# Tuning an antibody Fv against a Brucellaceae DUF2293 protein

The target is a DUF2293 domain-containing protein from Brucellaceae, possibly just one domain of it. The site is mostly helical, mixes charged and hydrophobic side chains, and takes in the C-terminal tail.

Target sequence: MAVSAKRRKDIAQALTLLAPRMPFYDAEQIREAASAPHMRALTAQNAVRLAALAYIRHIYTDYDKLRDEGLDKDSALYWINDQVIEILNQWSATKLMSDSDHSIIP

Starting Fv: VH: EVQLVESGGGLVQPGGSLKLSCAASGFTRSYYYIHWVRQASGKGLEWVGRIKMNGPSPATAYAASMRGRLTISRDDSKNTAFLQMNSLKSDDTAMYYCVIETVDIFTQWGQGTLVTVSS VL: DIVMTQSPLSLSVTPGEPASISCRSSQSLLDVYGLNFLEWYLQKPGQSPQPLIYLASIRASGVPDRFSGSGSGTDFTLKIIRVEAEDAGTYYCMQSISKARTFGQGTRLEIK

This is the structural model for those sequences.
Amino acid sequence: MAVSAKRRKDIAQALTLLAPRMPFYDAEQIREAASAPHMRALTAQNAVRLAALAYIRHIYTDYDKLRDEGLDKDSALYWINDQVIEILNQWSATKLMSDSDHSIIP
Amino acid sequence: EVQLVESGGGLVQPGGSLKLSCAASGFTRSYYYIHWVRQASGKGLEWVGRIKMNGPSPATAYAASMRGRLTISRDDSKNTAFLQMNSLKSDDTAMYYCVIETVDIFTQWGQGTLVTVSS
Amino acid sequence: DIVMTQSPLSLSVTPGEPASISCRSSQSLLDVYGLNFLEWYLQKPGQSPQPLIYLASIRASGVPDRFSGSGSGTDFTLKIIRVEAEDAGTYYCMQSISKARTFGQGTRLEIK
């Protein structure tokens, strides 16, 4: 279950590639989440994408509040879109959300 | 890696109360969710509720069937979630599991703690 | 709540033969990012559920490659290429697109 040194390096390189201006505090948390055992089946880049988008959604937006108020997932995502984009711009990480890049599913 | 230990199950009379604990161990600096899922003997799995750990808000949610009888709370300093159950009925008899969710996925289940509601 | 319907509810398979379990949801599990929020679990007698598949098609850690998941939207399938004795138990699908998670009724897999 331990994350290999190579896997840690690949995740760190993916963070730099996908979100070069991510603050250190956020990067620590996203790297830990992307290193979780259930993420092992994903490429390092896709593990980072999934972890980073979930982190932004749950930490820097009103997503959880909107879901608790009754919005379905897509409606909540629509409402928070500007909040997510603001964070992605700050992190130079707009590639995280591009649906033209490739599927998270390998 | 996070590991879970449930505790607090036991025999209780109808109308009684019980408080279950779910202690998560292992290192994590990020938010995560603890969910409660129950299973009556010989039956399927039923989601009960959840709480966000380490986040700015507990963001609790409950199954509609359980609303008003449950309170989920947290102690982030001990990585522990609690399920307070009140006005227990015989059909609340079940194995109660806690489950870790990280990055939107259920990743680790506890071994369960048995609650028996019987007169 | 989103209703999850599994079929068959019981399945008896000769070792080495394939098995297939269907799961249908009352609402789409596909989000705007193209992810299907459907998980599969195996519960062996006397044990807690163990993860098999998440996001419809990704195997959880330690799950043998004879297990595969497929489907999108409302119709999903779990396949086992060659069933082994250790695969016996009850299989559940679960949707995770709603905060209120819901499970299928379970499919009991027995080995002949």

All structures and binding outcomes here are computational predictions, not assay results. Numbering is sequential along each chain, and antibody residues are marked heavy or light. Each candidate is built on the template, the best design so far.

## Heavy Asp104Glu

Heavy Asp104Glu ranks worse than the starting template. In CDR-H3, the aspartate forms a salt bridge with target Arg57 and a hydrogen bond with target His58. Glutamate keeps the bridge and adds another to target Lys73, but loses the histidine bond, suggesting that reach matters as well as charge.

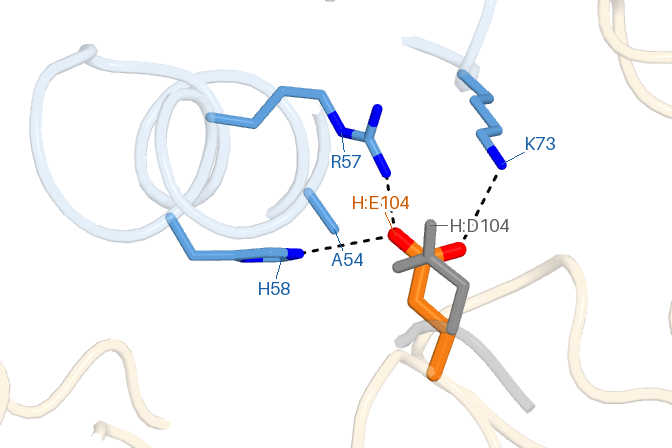
Heavy Asp104Glu, with the old side chain gray, the new one orange, and target residues including Arg57, His58 and Lys73 blue. The close-ups each come from a single predicted structure, whose polar contacts are dashed; the text goes by what most predictions agree on, which may be fewer bonds.

## Light Asp31Ser

Predicted binding is greatly reduced by light Asp31Ser. This CDR-L1 aspartate pairs with target Lys73, a salt bridge that neutral serine cannot make. That loss is a plausible cause, though the candidate has no reliable binding pose to inspect.

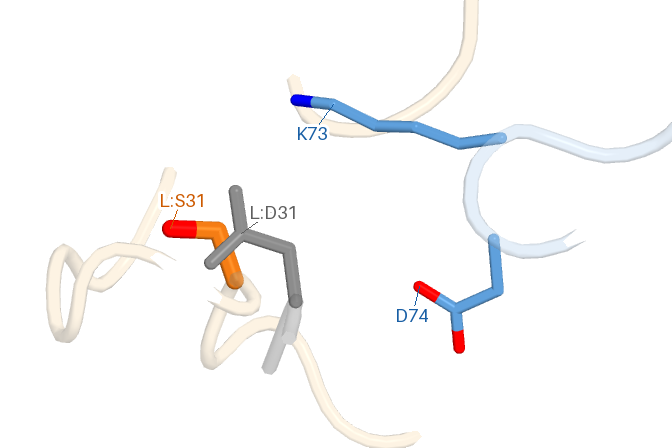
Light Asp31Ser beside target Lys73 and Asp74.

## Light Tyr54His + light Arg59Tyr

Light Tyr54His + light Arg59Tyr ranks far worse. The framework tyrosine lies against target His38 and hydrogen-bonds to its backbone, while the CDR-L2 arginine only grazes target Ala41. The new complex is too uncertain to interpret, and neither mutation can be blamed alone.

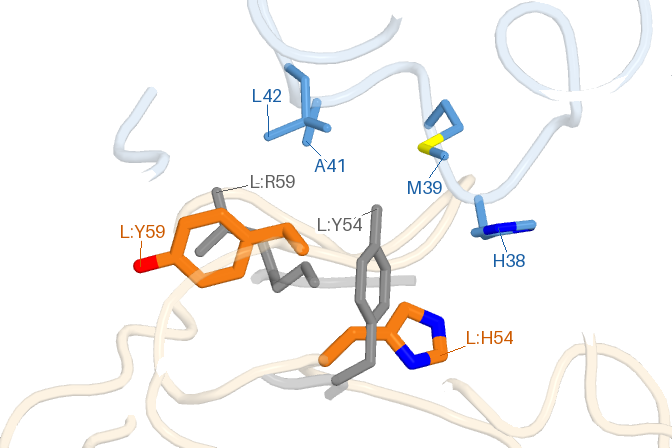
Light Tyr54His + light Arg59Tyr near target His38, Met39, Ala41 and Leu42.

## Heavy Ser30Arg + light Phe37Arg

Heavy Ser30Arg + light Phe37Arg gives a much poorer predicted binder. In the template, the CDR-H1 serine sits against target Gln29 and the CDR-L1 phenylalanine against target Lys73. Arginine could crowd the first site or repel the lysine at the second, but no dependable pose emerges to tell us.

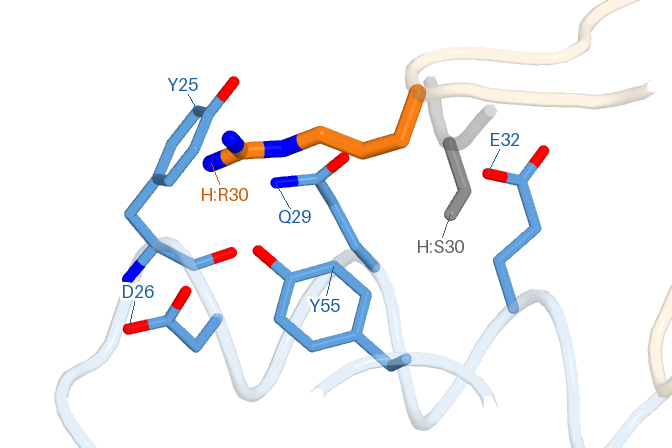
Heavy Ser30Arg, with the candidate laid onto the template's pose, near target Gln29, Glu32 and Tyr55.

## Heavy Phe27His + light Tyr54Ile

The modelled interaction gets weaker with heavy Phe27His + light Tyr54Ile. Isoleucine still touches target His38 but has no hydroxyl to bond to its backbone. In CDR-H1, histidine gives up the phenylalanine's glancing contact with target Glu32, and heavy Arg29 loses its backbone hydrogen bond to that residue. Either mutation could be responsible.

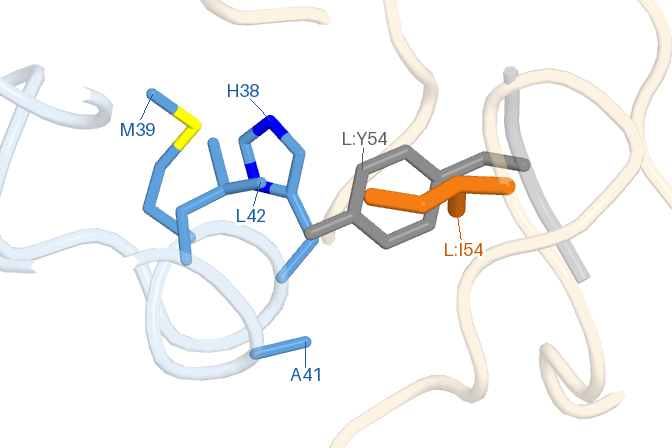
Light Tyr54Ile near target His38, Met39, Ala41 and Leu42.

## Heavy Ala59His

Heavy Ala59His ranks far better and becomes the template. The CDR-H2 alanine scarcely reaches target Asp64 and Asp68, about a helical turn apart. Histidine rests against both and hydrogen-bonds to the latter, so it probably helps by filling a gap with a polar partner for the acids. Contacts also shift elsewhere: heavy Ser30 gains a backbone hydrogen bond to target Gln29, while heavy Arg29 loses its bond to target Glu32.

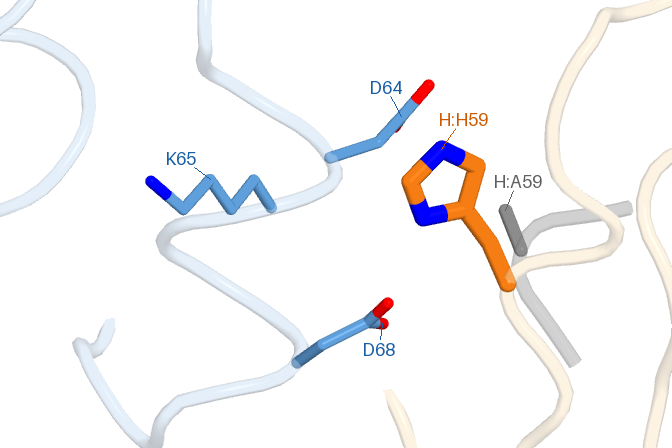
Heavy Ala59His beside target Asp64, Lys65 and Asp68.

## Light Asp31Trp

Against the new template, light Asp31Trp reduces predicted binding. Tryptophan lies against target Lys73 and Leu77 and hydrogen-bonds to target Asp74. However, the salt bridge goes, and light Val32 loses its own contacts with target Asp74. Taken with the serine result, this suggests the position needs its negative charge.

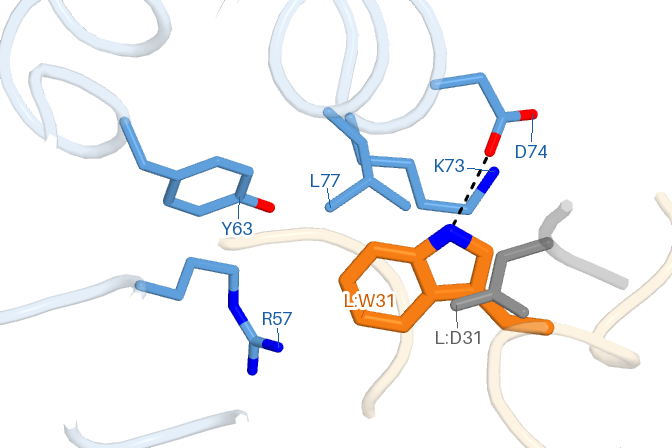
Light Asp31Trp among target residues including Lys73, Asp74 and Leu77.

## Heavy Asp104Leu

Heavy Asp104Leu is a poorer predicted binder. Leucine finds a hydrophobic partner in target Leu50 but sacrifices the polar bonds to target Arg57 and His58. As with glutamate, a new contact apparently fails to make up for the short acid's fit.

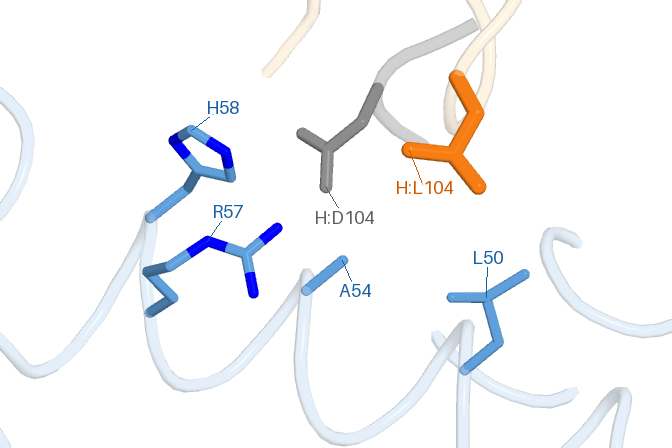
Heavy Asp104Leu with target Leu50, Ala54, Arg57 and His58.

## Heavy Arg29Val

With heavy Arg29Val, the modelled interaction gets much weaker. The CDR-H1 arginine only brushes target Gln29 and valine makes no consistent contact, so local contacts do not explain so large a drop. The effect may be indirect: heavy His59 no longer rests on target Asp68, and light Tyr54 loses its bond to target His38.

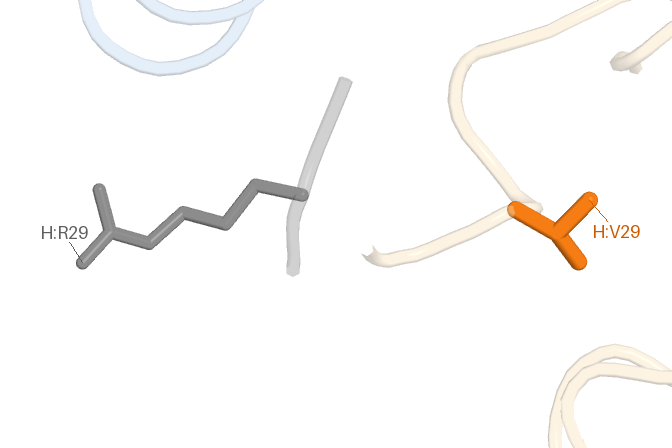
Heavy Arg29Val, with the template laid onto the candidate's pose and no target residue near enough to draw.

## Light Ser98Arg

Light Ser98Arg ranks worse. Both side chains at this CDR-L3 position merely skim target Arg67, and light Lys99 even gains a salt bridge to target Asp68. Repulsion between the arginines is conceivable, but the contacts give no clear cause.

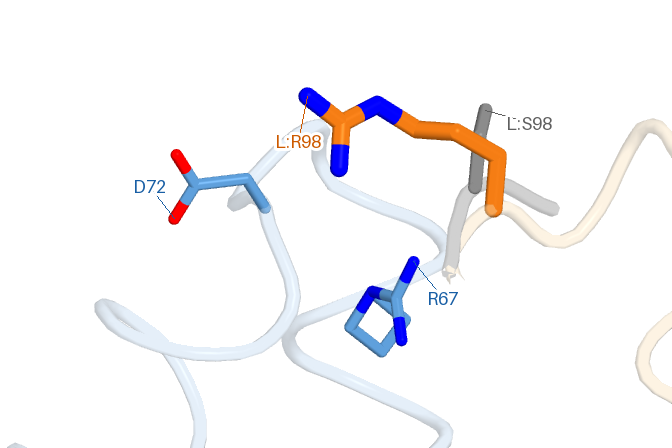
Light Ser98Arg near target Arg67 and Asp72.

## Light Phe37Tyr + light Ser57Tyr

Light Phe37Tyr + light Ser57Tyr leaves predicted binding essentially unchanged, and the template stays. Light Tyr37 keeps the ring contact with target Lys73 and adds a hydrogen bond, while light Tyr57 in CDR-L2 turns a marginal contact with target Ile105 into packing. Extra contacts need not bring a net gain.

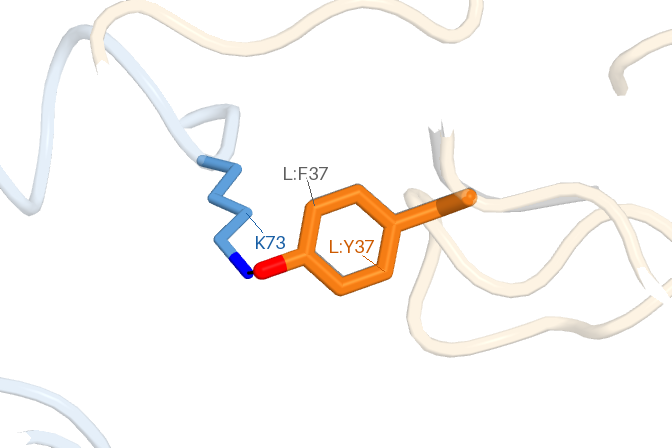
Light Phe37Tyr beside target Lys73.

## Heavy Tyr33Phe

Predicted binding is improved by heavy Tyr33Phe, which joins heavy His59 in the template. The CDR-H1 ring stays against target His58, while the hydrogen bonds to target His58 and Asp64 disappear with the hydroxyl. No new contact explains the gain. Perhaps those bonds do not repay the cost of stripping water from the hydroxyl.

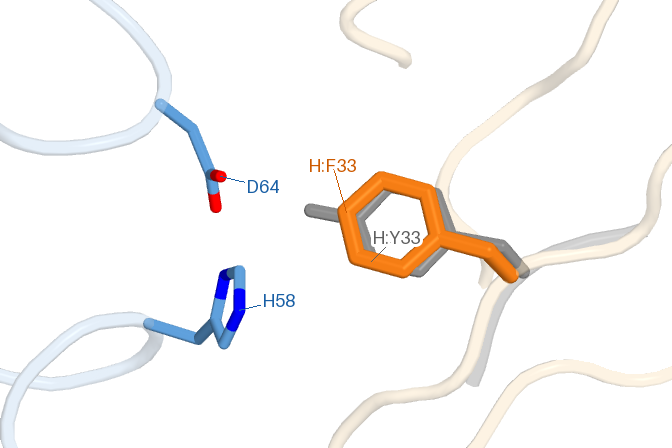
Heavy Tyr33Phe beside target His58 and Asp64.

## Heavy Arg29Ile + light Ser98Thr

Heavy Arg29Ile + light Ser98Thr ranks far worse. The arginine now leans on target Ala33, whereas isoleucine finds no stable partner. Threonine, like serine, hardly meets target Arg67. The Fv shifts, taking heavy Ser30 off target Gln29 and heavy Tyr31 off target His58. The valine result casts suspicion on losing the arginine, though the two mutations are not separated here.

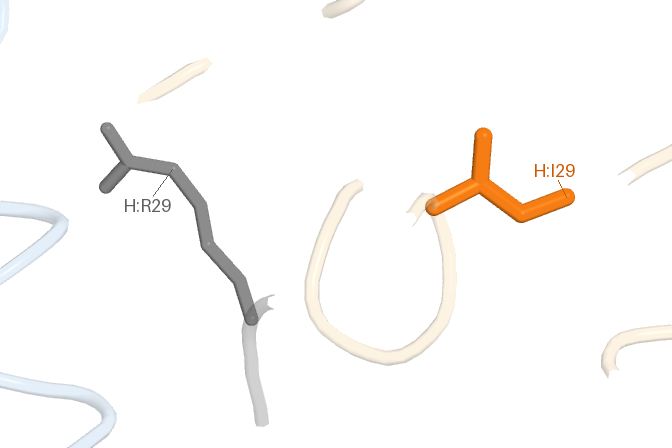
Heavy Arg29Ile, with the template laid onto the candidate's pose and no target residue within drawing range.

## Light Ile58Tyr

Light Ile58Tyr ranks about level with the template, which is kept. The CDR-L2 isoleucine contacts target Leu42 and Pro106, while tyrosine covers target Ala41, Leu42 and Ile105. It looks like an even exchange of hydrophobic contacts.

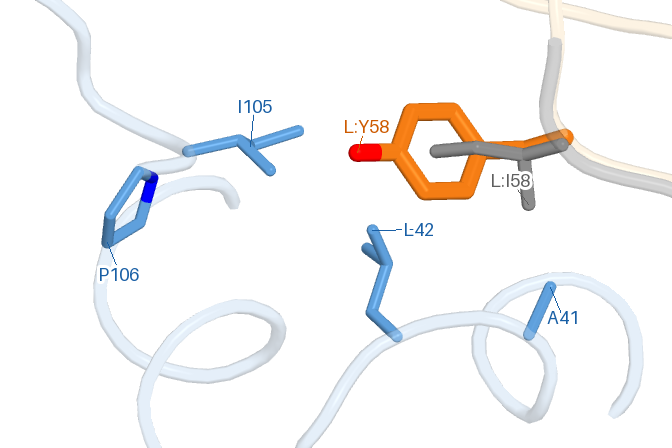
Light Ile58Tyr with target Ala41, Leu42, Ile105 and Pro106.

## Heavy Thr102Ile + light Ile58Tyr

The modelled interaction gets stronger with heavy Thr102Ile + light Ile58Tyr, and both mutations enter the template. In CDR-H3, isoleucine settles against target His38, which threonine only grazes. The tyrosine packs as before and adds a hydrogen bond to the backbone of target Pro106, while heavy Phe27 and Val103 gain contact with target Ala33. Since the tyrosine alone makes little difference, the isoleucine appears to tip the balance, whether by itself or in cooperation with it.

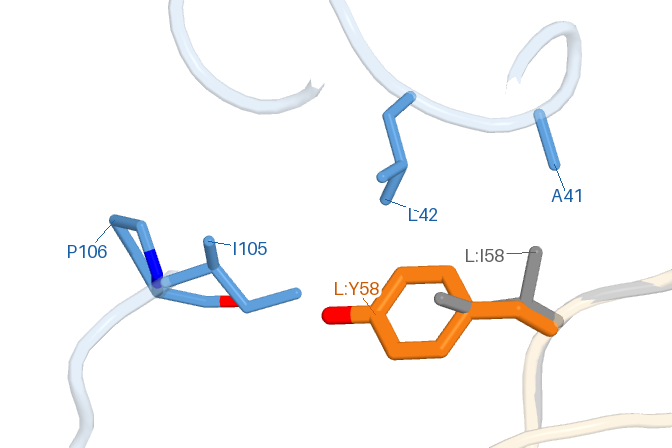
Light Ile58Tyr in the paired candidate, with target Ala41, Leu42, Ile105 and Pro106.

## What this target wants from a binder

The best design carries heavy Tyr33Phe + heavy Ala59His + heavy Thr102Ile + light Ile58Tyr. It ranks far better than the start, and its interface is confidently predicted.

Final Fv: VH: EVQLVESGGGLVQPGGSLKLSCAASGFTRSYYFIHWVRQASGKGLEWVGRIKMNGPSPHTAYAASMRGRLTISRDDSKNTAFLQMNSLKSDDTAMYYCVIEIVDIFTQWGQGTLVTVSS VL: DIVMTQSPLSLSVTPGEPASISCRSSQSLLDVYGLNFLEWYLQKPGQSPQPLIYLASYRASGVPDRFSGSGSGTDFTLKIIRVEAEDAGTYYCMQSISKARTFGQGTRLEIK

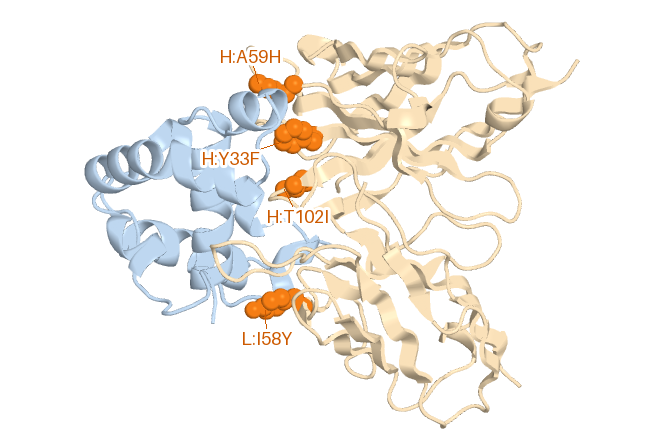
The whole final complex, with the target pale blue, the Fv pale orange and the mutated side chains as orange spheres.

The predictions favor short acids opposite the target's basic residues: heavy Asp104 at target Arg57, and light Asp31 at target Lys73. Opposite target Asp64 and Asp68, they favor a polar ring long enough to reach, heavy His59. They prefer a plain aromatic, heavy Phe33, against target His58. Around target His38, they favor keeping light Tyr54 and adding hydrophobic heavy Ile102, the latter tested only alongside light Tyr58 at the target's tail.

They argue against lengthening heavy Asp104, trading either aspartate for a neutral side chain, replacing heavy Arg29 with a branched hydrophobic residue, or putting arginine at light position 98. Overall, they favor preserving the central charge pairs and refining the fit around them over simply adding contacts.